Interviewer: How does a binder grip a surface where greasy patches and exposed backbone lie among many charged side chains? Our target is a HEAT repeat domain-containing protein from Nitratireductor, possibly just one domain of it.

Target sequence: MAADALRRRLATGARGEIANATEIAREVIDHPGLLLPLIDGLEDDDPTVVAHAAHAAMQVSLDRIDYFDEMADRLIAILREGAAWELGEQLPKILARLRLTGRQAEELTDILAAKLDDRSNIAAASALSALVDLAGKGLVPAERIRALHQTALDSSRKALSARARRLTKLVQRLA

Starting minibinder: MSLLEIYKKFKGYSAEELRKKNPNFDEEVKKQFKEYLREEYEEHKEQLPDYDPEELEDFIDERVEMIFEDFVEKLDEKYSR

Predicted complex (target, then binder):
């Protein structure tokens, strides 16, 4: 599948539909040369393309996180600068599983801490989970995560406080 | 019914026009979006492991609002006078 054909498939369907992205993810897993066009989709002007690319990239990463080994800086920049809520929902799930340098982890942590106030409850929940994962790797000071976790537990946003409760055991186990 | 099929039912009309014809338009469309998202999650749950069942209803409610806003913006972009 050529890059232009991939973009046209990403543009197909409604922004909220996930099933098309699932099919695209399978093709990218089988044909790694399609990864770069998929990641280019995360920066597309069409929000539908961005949304479907974010879902597909996250699903590719469930099977082949190794495909993303050299993309940390690019994905961090996309998360910082992109307007689509799907980026904040999906990219933290990928980034928290990458091998990050200390600089990359520090930059990502600042972005994720800000995303706890994101309009999307899913993006806020994804940010909290990613922060806890980073702390579990020793990349974020445990005290910072305990403070952010406590704030999330006390949040009036039900989805965020529910996610915080689910993460409590992991937070308690931090050094 | 897919979200695209729901969108096609309203092709050719701005949101303003649809709301004038049906004061309950927003509520009825959001209900259809919600039914779709519940089915989508169940059908693809092996590909969406991040969602906890206890969190899911609140996530769906918020996603319905965001998708509905996007839908209305697209209708008005295409069909407003």
């Amino acid at each position: 599948m050529a890059a232009d054909a991939l973009r046209r498939r990403l543009a197909t369907g409604a922004r909220g539909e996930i099933a098309n992205a699932t099919e695209i993810a399978r093709e990218v897993i089988d044909h790694p040369g399609l990864l770069l066009p998929l990641i280019d989709g995360l920066e597309d002007d069409d929000p539908t393309v961005v949304a479907h690319a974010a879902h597909a990239a996250m699903q590719v990463s469930l099977d082949r996180i190794d495909y993303f080994d050299e993309m940390a800086d690019r994905l961090i920049a996309i998360l910082r600068e992109g307007a689509a809520w799907e980026l904040g929902e999906q990219l933290p799930k990928i980034l928290a599983r990458l091998r990050l340098t200390g600089r990359q982890a520090e930059e990502l942590t600042d972005i994720l801490a800000a995303k706890l106030d994101d309009r999307s409850n899913i993006a806020a929940a994804s940010a909290l989970s990613a922060l806890v994962d980073l702390a579990g790797k020793g990349l974020v000071p445990a005290e910072r995560i305990r403070a952010l976790h406590q704030t999330a537990l006390d949040s009036s946003r039900k989805a965020l406080s529910a996610r915080a409760r689910r993460l409590t055991k992991l937070v308690q186990r931090l050094a | 019914m897919s979200l695209l099929e729901i969108y096609k039912k309203f092709k050719g009309y701005s949101a303003e026009e649809l709301r004038k014809k049906n004061p309950n338009f927003d509520e009825e469309v959001k209900k259809q979006f919600k039914e779709y998202l519940r089915e989508e999650y169940e059908e693809h749950k092996e590909q969406l492991p991040d969602y906890d069942p206890e969190e899911l209803e609140d996530f769906i409610d918020e996603r319905v609002e965001m998708i509905f806003e996007d839908f209305v913006e697209k209708l008005d972009e295409k069909y407003s006078r």

Designer: It has to cover the nonpolar patches while finding partners for the polar groups it buries. Every structure and outcome here comes from a prediction model's assessment of the interface, with nothing measured in a lab.

Interviewer: What does D70Q do, in the binder's fourth helix?

Designer: Predicted affinity decreases. D70 forms a salt bridge with the target's loop residue R15, whereas glutamine offers only a hydrogen bond. The charge probably matters, and we keep the parent sequence.

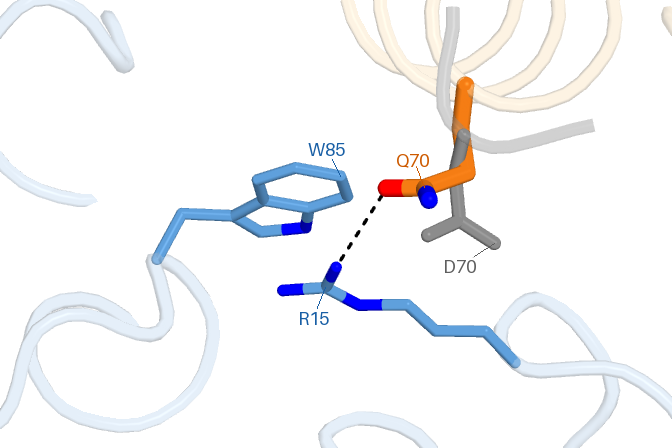
D70Q beside target R15 and W85, with the old side chain gray, the new one orange and target residues blue. These views use one predicted model apiece and draw its polar contacts as dashes; the text goes by what most predictions agree on, which may be fewer bonds.

Interviewer: What about S2N, Q47L, R63H and D70N together?

Designer: The modelled interaction gets weaker. Loop residue L47 adds packing on target I18, but the fourth helix gives up its salt bridges to target E89 and R15. H63 rests on target W85 instead. Those lost charges are plausible causes, though the changes aren't separated.

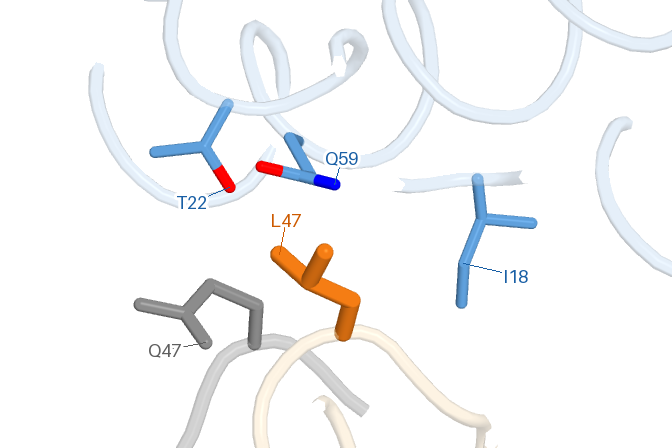
Q47L with target I18, T22 and Q59.

Interviewer: And L3F in the first helix, with D58E in the fourth?

Designer: This pair lowers predicted affinity. The longer E58 reaches target K158 and A159, but binder positions 3 and 7 both lose touch with target A14. The ring may fit that loop less well than leucine.

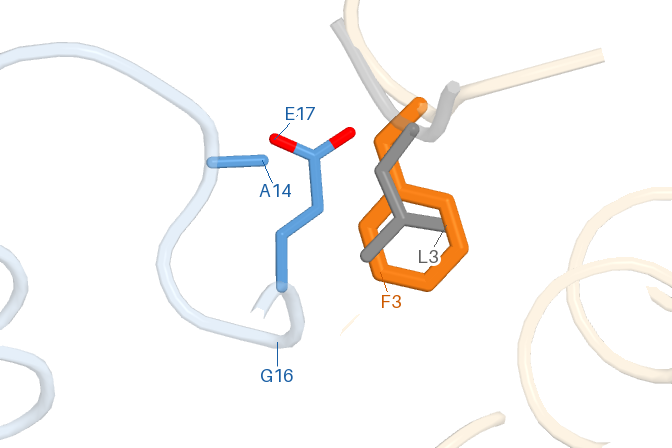
L3F with target A14, G16 and E17.

Interviewer: Suppose we combine L4F, E40Q, Q47S and L48F.

Designer: Predicted affinity holds about steady, so the parent sequence stays. F4 picks up target G13, and F48 covers target I18 as leucine did. In the third helix, Q40 loses glutamate's hydrogen bonds to the backbone of target I18 and A19, while S47 only grazes the surface. Gains and losses may cancel.

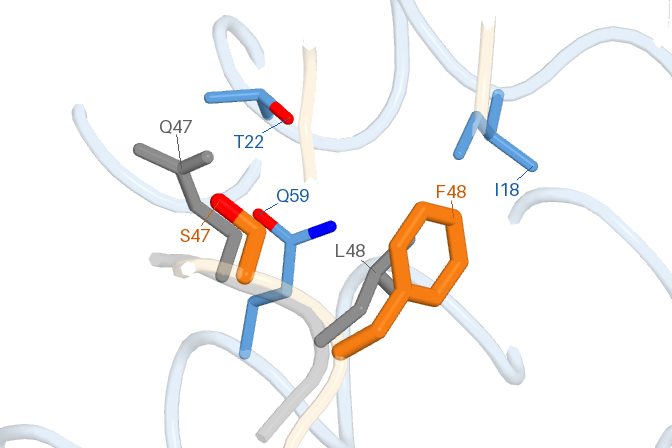
Q47S and L48F near target I18, T22 and Q59.

Interviewer: How does E55Q fare, in the fourth helix?

Designer: The modelled interaction is essentially unchanged. Salt bridges to target R163 and R166 disappear, leaving packing on target A162. The contacts don't explain that tolerance, and the change isn't kept.

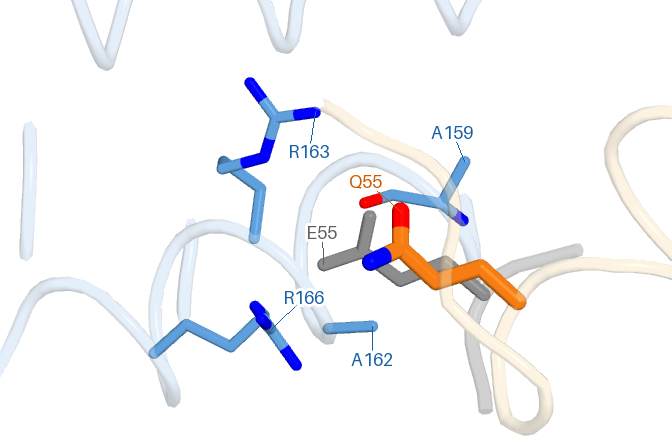
E55Q among target A159, A162, R163 and R166.

Interviewer: What happens with Y7L and Y36F?

Designer: Predicted affinity hardly moves, and neither is adopted. L7, in the first helix, draws away from target A14. F36, in the third, still lies against target E17, so the tyrosine hydroxyl seems dispensable.

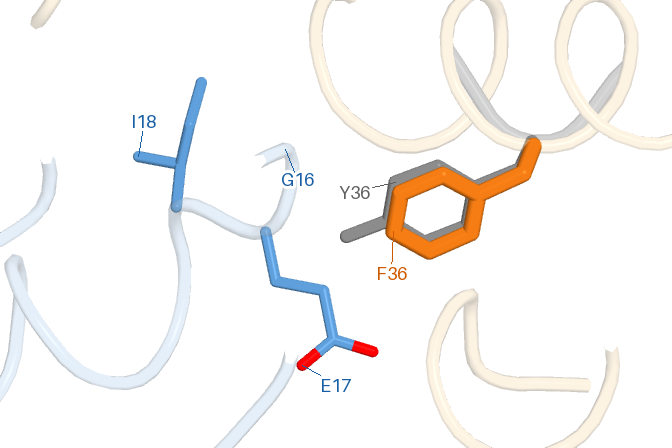
Y36F near target G16, E17 and I18.

Interviewer: Take S2G, L3M, L37Y and E40P.

Designer: Together they weaken the modelled interaction. Y37 gains a hydrogen bond to the backbone of target G16, but M3 loses a backbone bond to target E17, and P40 loses those to target I18 and A19. Proline may also distort the third helix.

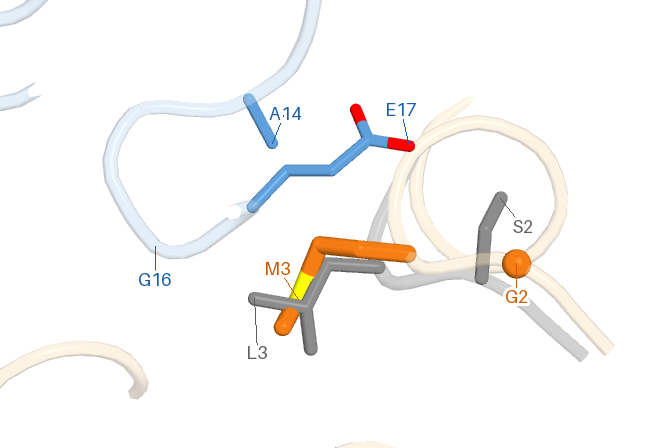
L3M and S2G near target A14, G16 and E17.

Interviewer: And L3Q, Y51V, E62S and R63Y?

Designer: Predicted affinity decreases sharply. The model can't place this candidate reliably, so its contacts are unknown. The replaced residues touch the target's A14 to E17 loop, I122, N121 and E89, so several footholds may be disturbed at once.

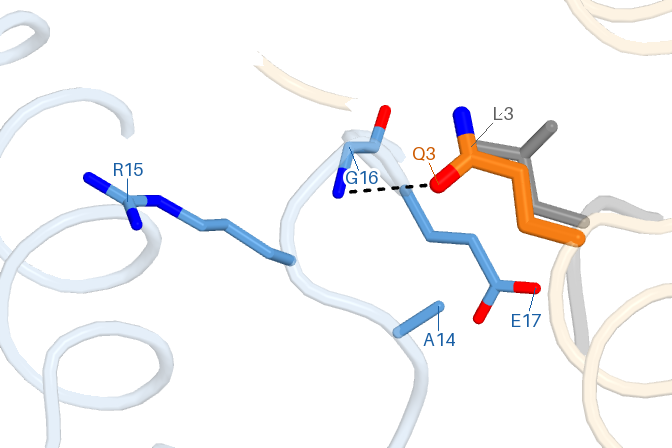
L3Q with target A14, R15, G16 and E17.

Interviewer: What comes of L4K with F59W?

Designer: A weaker modelled interaction. In the fourth helix, F59 nestles against target N121, I122, A125 and A159. Tryptophan keeps only I122 of these and hydrogen-bonds to target E89, perhaps because it is too bulky for the same fit. Binder positions 3 and 4 also lose backbone bonds to target E17, so either change could be responsible.

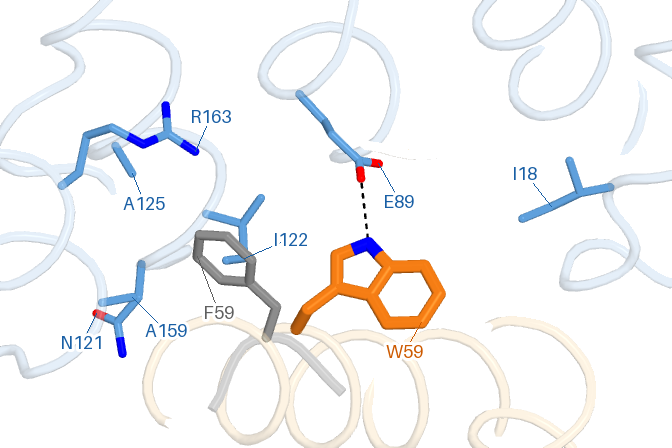
F59W with target E89, N121, I122, A125 and A159.

Interviewer: How about the loop changes S2N and P49Q?

Designer: They leave predicted affinity roughly where it was. N2 settles against target E17, and position 49 trades target L62 for K93. These look like even exchanges, and we retain the parent sequence.

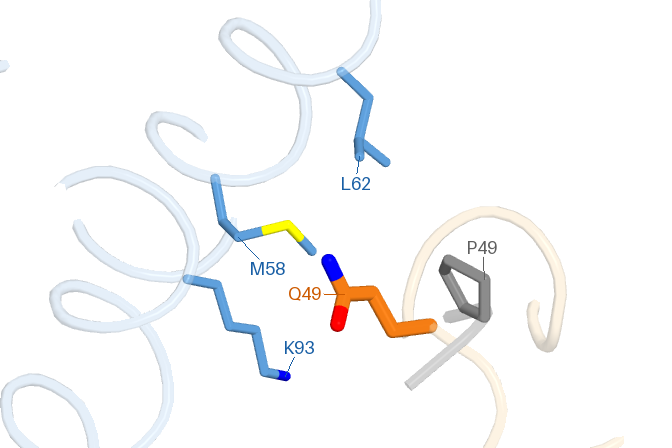
P49Q near target M58, L62 and K93.

Interviewer: What does L48F do alongside E62D?

Designer: The modelled interaction gets stronger, and this becomes the parent sequence. F48 still covers target I18. In the fourth helix, D62 keeps the hydrogen bond to the backbone of target N121, while its neighbor R63 gains packing on target I122. The shorter acid may allow a closer fit, but neither change is tested alone.

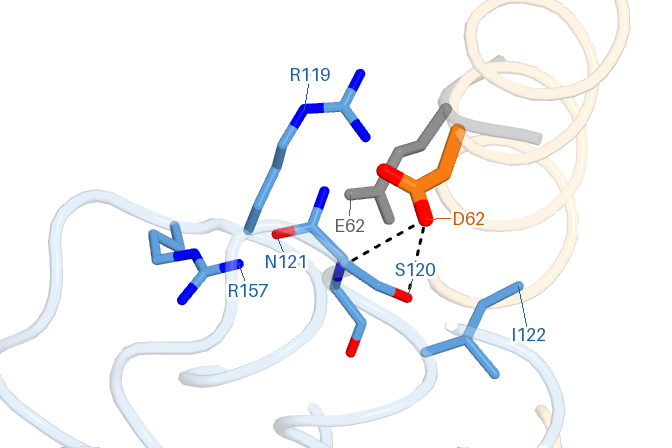
E62D beside target R119, S120, N121 and I122.

Interviewer: And L37Y by itself, in the third helix?

Designer: Predicted affinity increases, so we carry it forward. Leucine only brushes target G16, whereas tyrosine lies against it and hydrogen-bonds to its backbone. Glycine leaves backbone exposed, which suits a ring tipped with a hydroxyl. The gain comes despite binder L3 and L4 losing their bonds to target E17. Its earlier appearance in a weaker candidate probably reflects the accompanying changes or the different parent sequence.

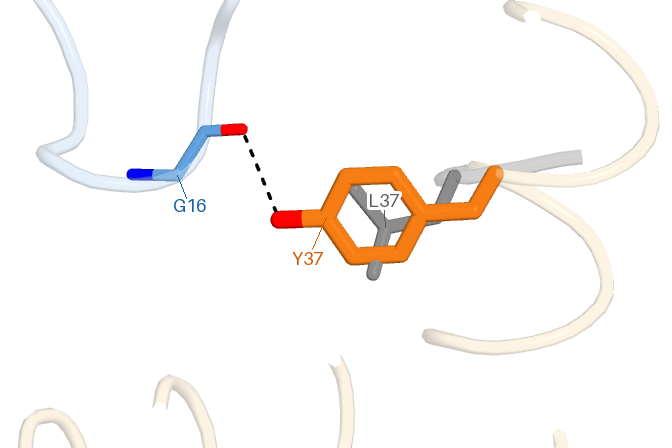
L37Y beside target G16.

Interviewer: What about Q47A and D52E, both in the loop?

Designer: There is no real shift in predicted affinity, and they aren't kept. Alanine gives up hydrogen bonds to target T22 and Q59, while E52 preserves the salt bridge to target R166. Binder L3 and E40 regain bonds near target I18, which may compensate.

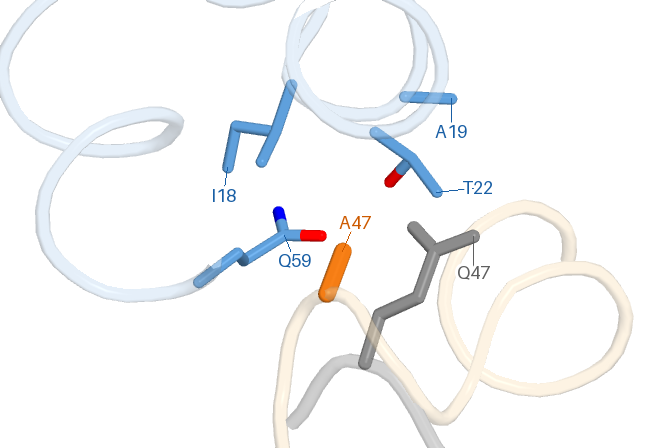
Q47A with target I18, A19, T22 and Q59.

Interviewer: Consider Q32L, D52A, D58L and F59L.

Designer: This candidate strengthens the modelled interaction and becomes the parent sequence. A52 swaps a salt bridge for packing on target R166. L58 touches target K158 and A159 as aspartate did, and may better suit their nonpolar parts. L59 retains only target I122, and L32, in the third helix, has no lasting contact. The contacts don't readily explain the gain or single out a change.

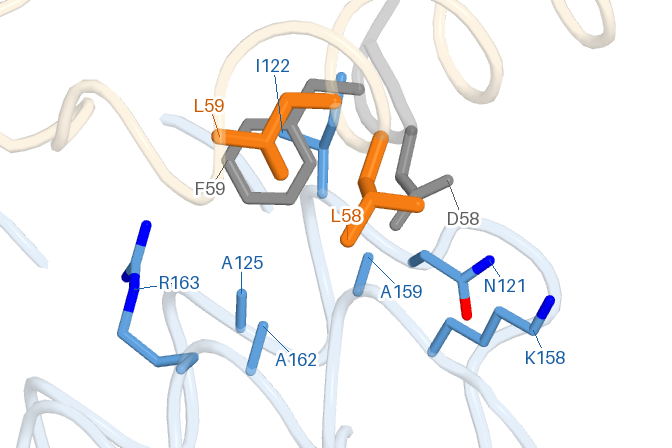
F59L and D58L near target I122, A125, K158 and A159.

Interviewer: And Y37H, H44Y, D50Q and D62H?

Designer: Predicted affinity drops steeply. Although loop residue Y44 adds packing on target I18, H37 loses the hydrogen bond to target G16, and Q50 loses salt bridges to target K93 and R163. H62 keeps only part of aspartate's bonding to target S120, N121 and I122. These polar losses probably add up.

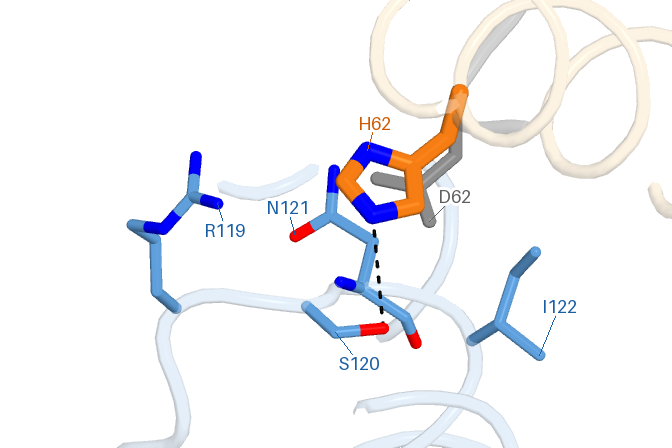
D62H with target R119, S120, N121 and I122.

Interviewer: Which design comes out best overall?

Designer: The one carrying Q32L, L37Y, L48F, D52A, D58L, F59L and E62D. Its interface is modelled with confidence, and its predicted affinity is far above the start's.

Final sequence: MSLLEIYKKFKGYSAEELRKKNPNFDEEVKKLFKEYYREEYEEHKEQFPDYAPEELELLIDDRVEMIFEDFVEKLDEKYSR

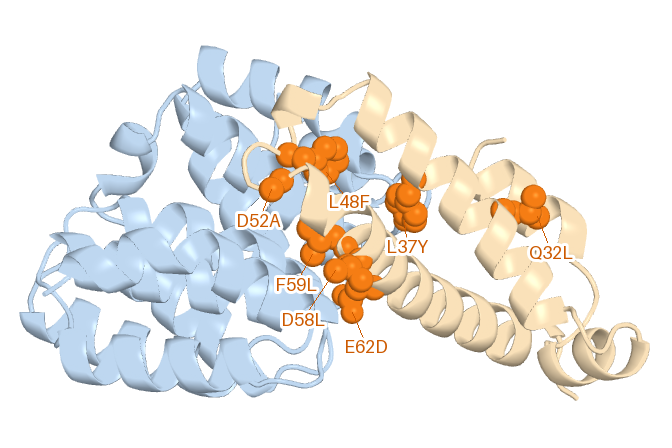
The final complex, with the target pale blue, the binder pale orange and side chains that differ from the start as orange spheres.

Interviewer: So what does this target want from a binder?

Designer: The predictions most directly favor tyrosine at binder position 37, against target G16, and an acid at 70, facing target R15. Evidence from combined changes supports a short acid at 62 for the target's S120 to I122 stretch, aspartate at 50 for target K93 and R163, and arginine at 63 for target E89. Nonpolar residues at 3, 48, 58 and 59 cover the target's A14, I18, A159 and I122, respectively.

The charges at binder positions 52 and 55 appear negotiable. The predictions argue against neutralizing 70 and, less certainly, against neutralizing 50 or 62, or placing phenylalanine at 3, proline at 40 or tryptophan at 59.